Side-chain substitutions in a nanobody against a DUF393 protein

The target is a DUF393 domain-containing protein from Flavobacteriales. Its site combines a helix bearing acidic and aromatic side chains with neighbouring strands and an aromatic loop.

Target sequence: MGSIQKEWLVYFSDARTVRYAKWIWWWKPKPGFRHCGALHYDTNVEKWLHVEFNHAGIETTILSPIAAENLFDKLYDFEILICPKKDDWHLMRIKELSCVSFIMRLIGFYRWWIITPYQLYCALLKAGYSSFWQKRETNAKKNS

The binder is a 112-residue nanobody, starting as: EVQLVESGGGLVQAGGSLRLSCVASGITSRLPIMAWYRQPPGNERDWVATILGSRTRYADSVKGRFTVSRDNAKNTLYLQMNSLEPEDTATYYCWDQARNIWGQGTLVTVSS

Modelled complex:
């Protein structure tokens, strides 16, 4: 049970429409940080849950391990952060719905000034969330 | 229950090569994301390389010298280490992202 705790892999990418960009013309989106989404692996059913926000709203897809590998191949050059789920956080009000605001609600992390995927990425790093590509700390040994 | 067991470590002279193996047991499907880490004596655990699907990513310190591969039929992750340097001396661990489990490690000692 501890090895299957709820964690989100929050990824950042380029190939998505972002709702915030239309009214922040003085601030260019960084390459690789134009969109964000989340992935979670359920070890009980051995499938990936992929969630993201797009023009049609919240999209949820169940992926087999092979289908998930194809998605991860597309994410190879992008940043991914490991974010624990904090459900209490849903009580924070997010007025505008975008890929960024959706992810903030999903992972229970809110700062009033975060509007873009890059701002979210930087804030999560400053808050101590780990990059998926760099390390799992030595304290990540199996919890019983 | 899923367990990871590393093997292939040992003593090797600088410039030499070793191949580490990590066997995953107790699984019913493939492991899409696995990684190698190492812990030098007296230091924290450092990332070495990750295999994700068919793609691999390496720490700058090992690029061009180390190669990760895996055999999904045998549920085995490999780390081929070439041109070893004394700074590569460490206990090497494999990691399964989905279950957040680690092996017990295998010691690699590189002598000059």
């Amino acid at each position: 049970m501890g090895s299957i705790q709820k964690e989100w892999l929050v990824y950042f990418s380029d190939a998505r429409t972002v709702r915030y960009a239309k009214w922040i013309w003085w601030w260019k989106p960084k390459p690789g940080f134009r969109h964000c989404g989340a992935l979670h692996y359920d070890t009980n059913v051995e499938k990936w849950l992929h969630v993201e926000f797009n023009h049609a709203g919240i999209e949820t897809t169940i992926l087999s391990p092979i289908a998930a590998e194809n998605l991860f191949d597309k994410l190879y050059d992008f940043e991914i952060l490991i974010c624990p789920k904090k459900d209490d956080w849903h009580l924070m009000r997010i007025k505008e719905l975008s890929c960024v605001s959706f992810i903030m609600r999903l992972i229970g992390f809110y700062r009033w000034w975060i509007i873009t995927p890059y701002q979210l990425y930087c804030a999560l790093l400053k808050a101590g969330y780990s990059s998926f590509w760099q390390k799992r700390e030595t304290n990540a040994k199996k919890n019983s | 229950e899923v367990q990871l067991v590393e093997s292939g470590g040992g003593l090797v002279q600088a410039g030499g090569s070793l191949r580490l193996s990590c066997v995953a047991s107790g699984i019913t499907s493939r492991l899409p994301i696995m990684a190698w880490y190492r812990q030098p004596p007296g230091n924290e655990r450092d990332w070495v390389a990750t295999i994700l699907g068919s793609r691999t990513r390496y720490a700058d310190s090992v690029k061009g010298r180390f190669t990760v591969s895996r055999d999904n039929a045998k549920n085995t992750l490999y780390l081929q280490m070439n041109s070893l340097e004394p700074e590569d001396t460490a206990t090497y661990y494999c990691w399964d992202q989905a279950r957040n489990i680690w092996g017990q490690g295998t010691l690699v000692t590189v002598s000059s």

All structures and binding effects described here come from prediction rather than measurement. Residues are numbered sequentially along each chain, not by an antibody scheme.

At the start, the binder's CDR1 loop lies against target Glu46, Trp48 and Glu69. CDR2 meets target Phe72, Asp73 and Tyr76 on the helix and Phe132 and Trp133 in the loop, while CDR3 reaches the target's strands at Leu9 and Tyr41. Each variant is built from and compared with the baseline, the best design so far.

1. Q: Could T56E with R99L boost binding to the target?

A: No, predicted binding stays about level, and neither substitution is kept. Binder position 56 hydrogen-bonds to target Tyr76 through its backbone, which glutamate preserves. In CDR3, Leu99 gives up arginine's salt bridge to target Glu46 but rests on Tyr41 as well as Thr43, perhaps an even trade.

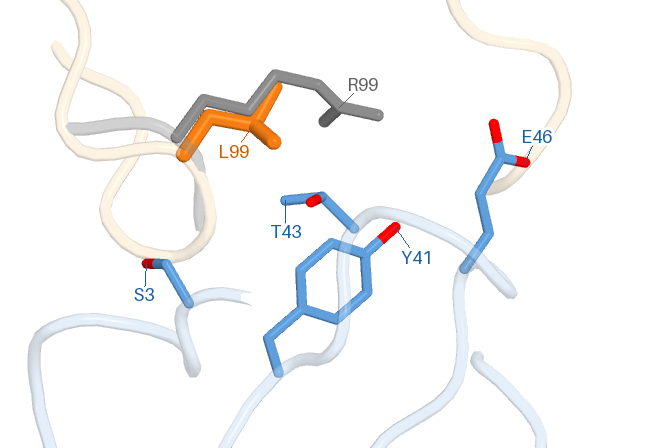
R99L, with the old side chain gray, the new one orange, and target Tyr41, Thr43 and Glu46 blue. Throughout, dashed lines are the polar contacts of just the one model drawn; the description keeps to bonds found in a majority of the models.

2. Q: What effect do T28A and L52R have on affinity?

A: Predicted affinity decreases sharply, so the baseline stands. Binder Thr28 ordinarily hydrogen-bonds to target Glu46, and binder Leu52 sits among target Phe72, Phe132 and Trp133. The variant cannot be placed reliably. Burying a charge among those rings is a plausible cause, though this pair does not isolate it.

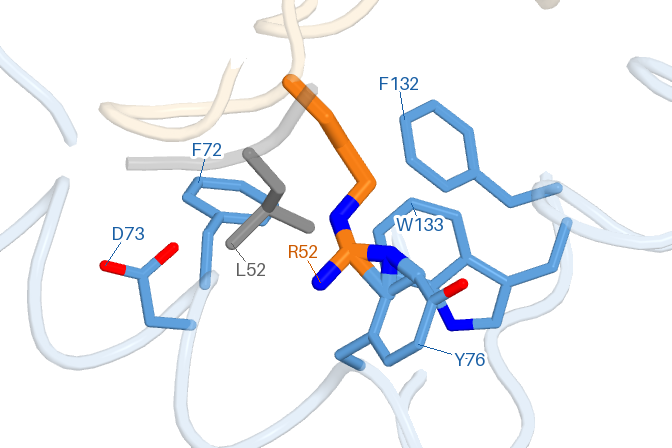
L52R beside target Phe72, Asp73, Tyr76, Phe132 and Trp133.

3. Q: How would you describe the impact of T28D and S54N on binding?

A: Negligible, by prediction, and both are left behind. Binder Asp28 loses the hydrogen bond to target Glu46, and binder Asn54 only grazes target Asp73, to which serine hydrogen-bonds. Binder Trp95 gains contact with target Phe132. Either the lost bonds contribute little or the new packing offsets them.

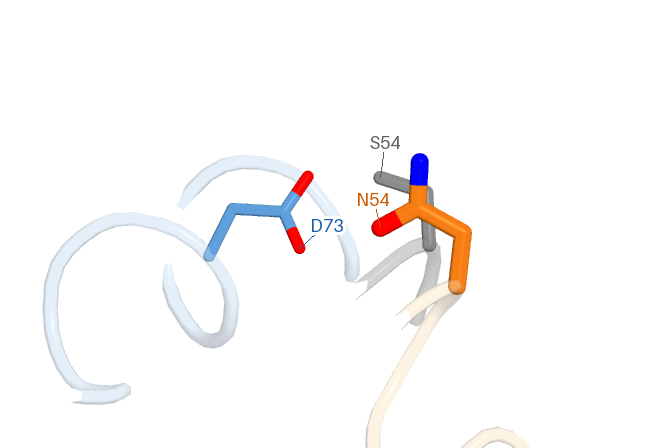
S54N beside target Asp73.

4. Q: Tighter or looser binding after I33Y and A98G?

A: Looser, as modelled, so the baseline is unchanged. Binder Ile33 nestles against target Trp48, Phe72 and Phe132, and binder Ala98 against target Tyr41. The variant has no dependable arrangement to inspect. Tyrosine may crowd the aromatic cluster, or glycine may remove packing and make CDR3 too flexible.

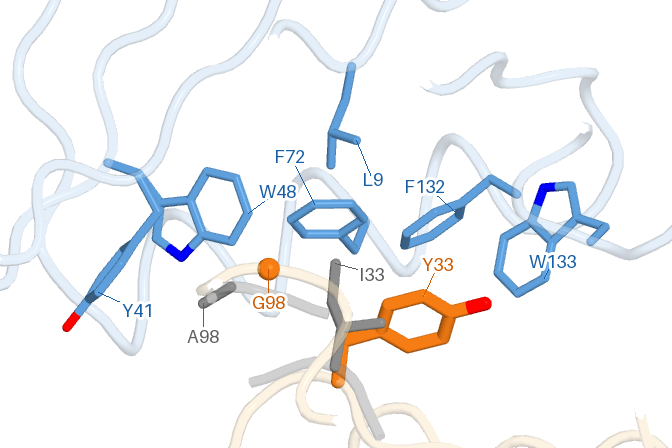
I33Y and A98G among target Tyr41, Trp48, Phe72 and Phe132.

5. Q: Which direction does affinity move with T50L and Q97M?

A: Nowhere much; computed affinity stays put, as does the baseline. In CDR2, Leu50 touches target Trp133 just as threonine does. In CDR3, Met97 exchanges target Leu9 for Phe132, while binder Pro32 leaves target Trp48. The greasier side chains seem to relocate packing without enlarging it.

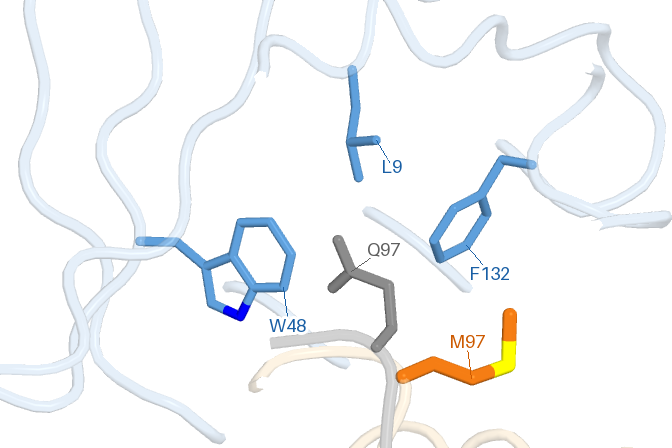
Q97M with target Leu9, Trp48 and Phe132.

6. Q: Could T56M strengthen the binder's hold on the target?

A: No, binding is expected to stay level, and threonine remains. Binder Met56 keeps the backbone hydrogen bond to target Tyr76. Threonine, glutamate and methionine all support that bond, suggesting that the side chain matters little here.

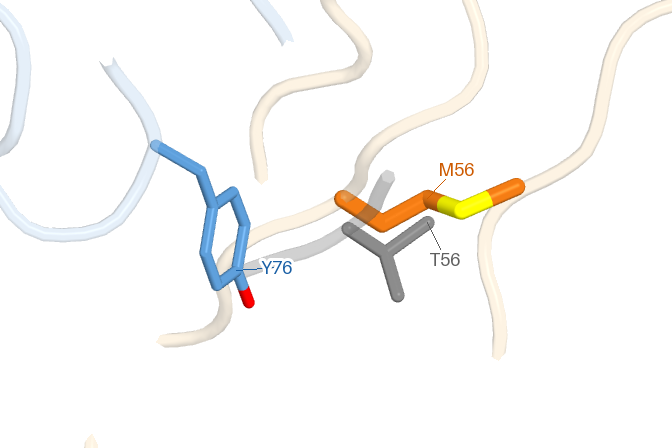
T56M next to target Tyr76.

7. Q: What does R55I do to affinity?

A: It has no discernible predicted effect and is not adopted. Binder Arg55 hydrogen-bonds to the backbone of target Asp73 and lies along Asp73 and Tyr76. Isoleucine loses the bond but retains that packing and adds target Phe72. The binder shifts, gaining some contacts while losing others, including hydrogen bonds from its Thr28 and Thr56. Packing along the helix apparently compensates.

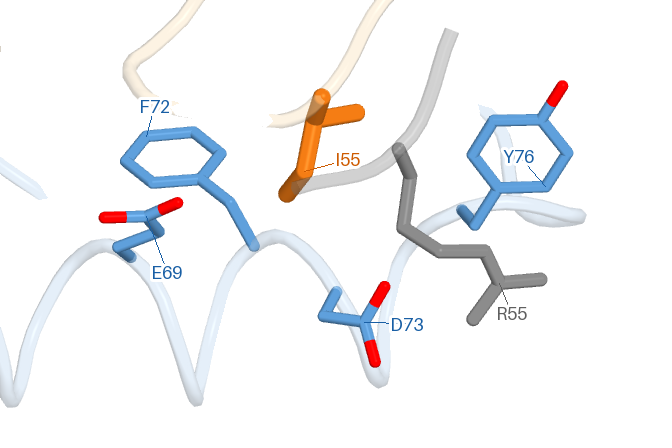
R55I alongside target Glu69, Phe72, Asp73 and Tyr76.

8. Q: How would you describe the impact of L52K on binding?

A: Strongly negative in the prediction, so leucine stays. No trustworthy placement emerges for this variant. This time binder Leu52 changes alone, and the result echoes the arginine variant: target Phe72, Phe132 and Trp133 probably offer a positive charge too little to repay its removal from water.

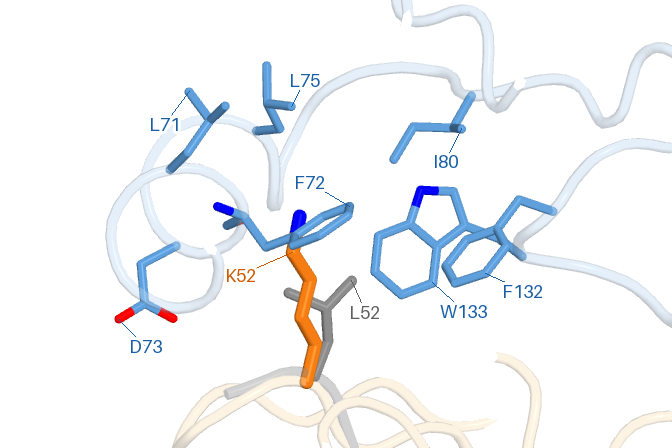
L52K, overlaid on the baseline's pose, with target Phe72, Leu75, Phe132 and Trp133.

9. Q: Tighter or looser binding after R55Y?

A: Much looser, by computation, and the baseline holds. The model cannot settle on a position for the binder, so contacts cannot explain the loss. Since isoleucine is tolerated at binder position 55, losing the charge is an unlikely sole cause. A broad, rigid ring may fit poorly against target Asp73 and Tyr76.

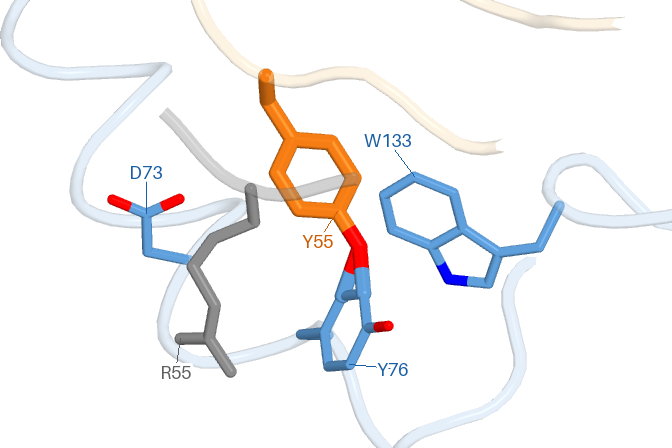
R55Y near target Asp73, Tyr76 and Trp133.

10. Q: Which direction does affinity move with P32L and A98V?

A: Upward, as predicted, and this variant becomes the baseline. In CDR1, Pro32 touches only target Trp48, whereas leucine also reaches Glu69 and Phe72. In CDR3, Val98 keeps target Tyr41 and adds Trp48. As the binder shifts, its Arg55 gains a salt bridge to target Asp77 and its Gln97 a hydrogen bond to the backbone of target Phe132, though some packing elsewhere goes. Larger aliphatic groups plausibly cover the aromatic surface better, but neither substitution is tested alone.

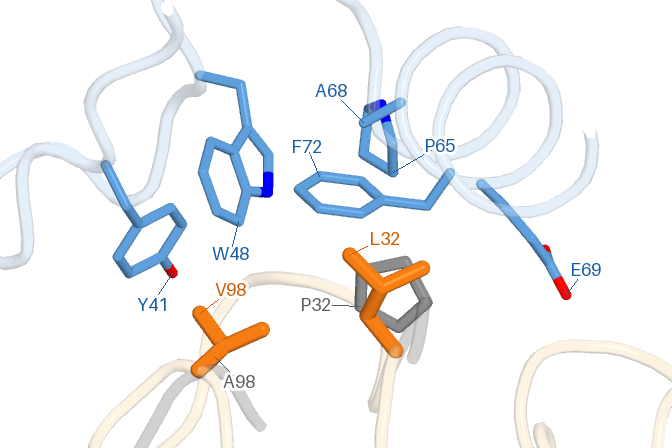
P32L and A98V with target Tyr41, Trp48, Glu69 and Phe72.

11. Q: Could I33V with V98A boost binding?

A: Yes, predicted binding improves, and both enter the baseline. Binder Val33 keeps target Phe72 and Phe132 and swaps Trp133 for Trp48, while the restored binder Ala98 still reaches target Tyr41 and Trp48. The pose adjusts again: binder Leu32 moves from target Trp48 to Ala68, binder Ser29 hydrogen-bonds to target Tyr41, and binder Thr28 releases target Glu46. Smaller side chains may let the loops settle more comfortably, although the credit cannot be divided.

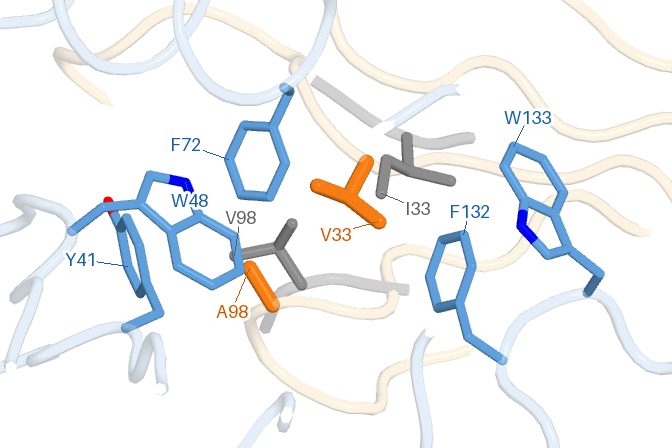
I33V and V98A with target Tyr41, Trp48, Phe72, Phe132 and Trp133.

12. Q: What effect do R57A and Q97F have on affinity?

A: Modelled affinity decreases, and the pair is dropped. In CDR3, Phe97 extends glutamine's contact with target Leu9 to Ile82 and Phe132. In CDR2, however, Ala57 keeps only target Trp133, losing arginine's packing on Tyr76 and its hydrogen bond to that residue's backbone. The salt bridge from binder Arg55 to target Asp77 also goes. These losses may outweigh whatever the new ring offers.

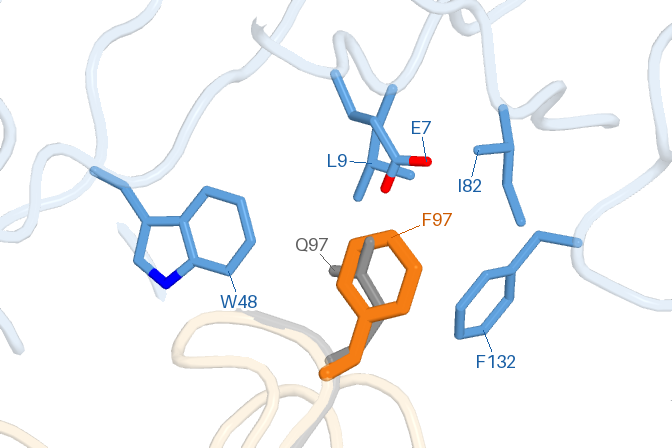
Q97F among target Glu7, Leu9, Trp48, Ile82 and Phe132.

13. Q: How would you describe the impact of Q97Y on binding?

A: Positive, according to the prediction, and tyrosine joins the baseline. Binder Gln97 touches only target Leu9. Tyrosine lies against target Glu7, Leu9, Trp48 and Phe132 and hydrogen-bonds to Glu7. The gain belongs to this lone substitution, probably because its ring suits the hydrophobic patch while its hydroxyl suits the acidic edge.

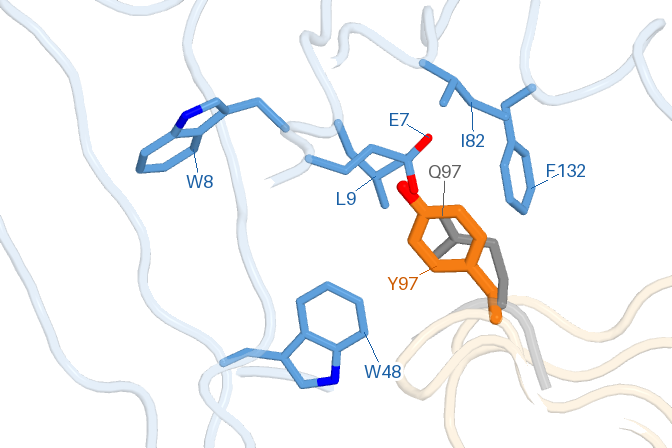
Q97Y among target Glu7, Leu9, Trp48 and Phe132.

14. Q: Tighter or looser binding after R55S?

A: Far looser, as computed, so arginine stays. Binder Ser55 still touches target Tyr76 but loses the contacts with Asp73 and the salt bridge to Asp77. Nearby, binder Thr56 loses its hydrogen bond to target Tyr76, and binder Arg57 its packing there. A new bond from binder Ser54 to target Glu69 does not make up for this. Serine seems too small to cover the helix as arginine does, or as isoleucine does on the starting design.

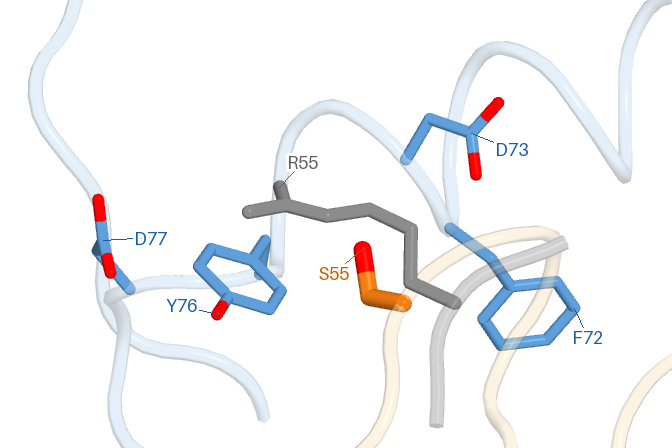
R55S alongside target Phe72, Asp73, Tyr76 and Asp77.

15. Q: Which direction does affinity move with R57S and A98V?

A: Steeply downward in the model, and neither is retained. Binder Ser57 loses target Tyr76 and merely brushes Trp133, while binder Val98 keeps target Trp48 but loses Tyr41. Binder Thr50 and Arg55 also part from target Trp133 and Asp73, respectively. Valine at 98 appears in an earlier improvement, whereas both variants lacking Arg57 decline, so suspicion falls on position 57, without proof.

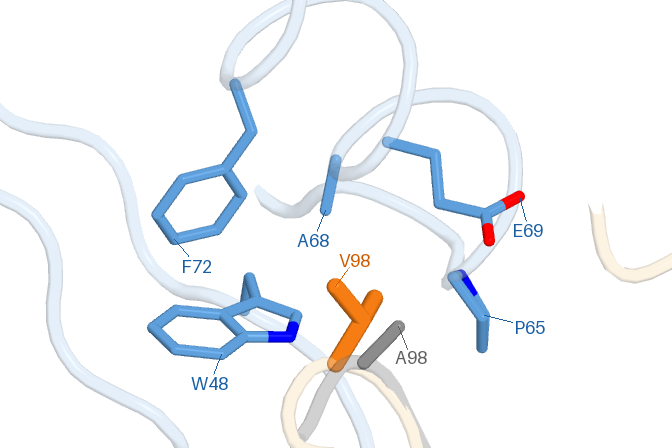
A98V, with the baseline binder overlaid on the variant's pose, near target Trp48, Pro65, Ala68, Glu69 and Phe72.

The best design overall is variant 13, which carries P32L, I33V and Q97Y. Its predicted binding is far better than that of the starting design, and its interface is modelled with moderate confidence.

Final sequence: EVQLVESGGGLVQAGGSLRLSCVASGITSRLLVMAWYRQPPGNERDWVATILGSRTRYADSVKGRFTVSRDNAKNTLYLQMNSLEPEDTATYYCWDYARNIWGQGTLVTVSS

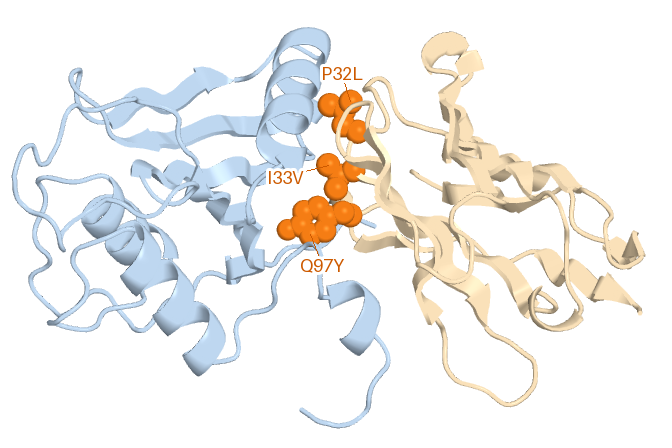
The whole final complex, with the target pale blue, the binder pale orange, and the side chains of P32L, I33V and Q97Y as orange spheres.

What, then, does this target want from a binder? The predictions favor aliphatic side chains against the aromatic surface of target Trp48, Phe72, Phe132 and Trp133: leucine at binder positions 32 and 52, and a compact valine at 33, accompanied by alanine at 98. At binder position 97 they favor tyrosine, which combines ring packing with a hydrogen bond to target Glu7. Along the helix, they favor keeping binder Arg55 and Arg57, whose long side chains together pack and bond around target Asp73, Tyr76 and Asp77. Binder Arg30 and Arg70 also pair with target Glu69, though neither is varied here.

Binder positions 28, 50, 54, 56 and 99 appear tolerant of the substitutions tried on the starting design. The predictions disfavor a positive charge at 52 and either tyrosine or serine at 55. Less certainly, because the evidence comes from paired substitutions, they also disfavor shortening Arg57 or combining a bulky ring at 33 with glycine at 98.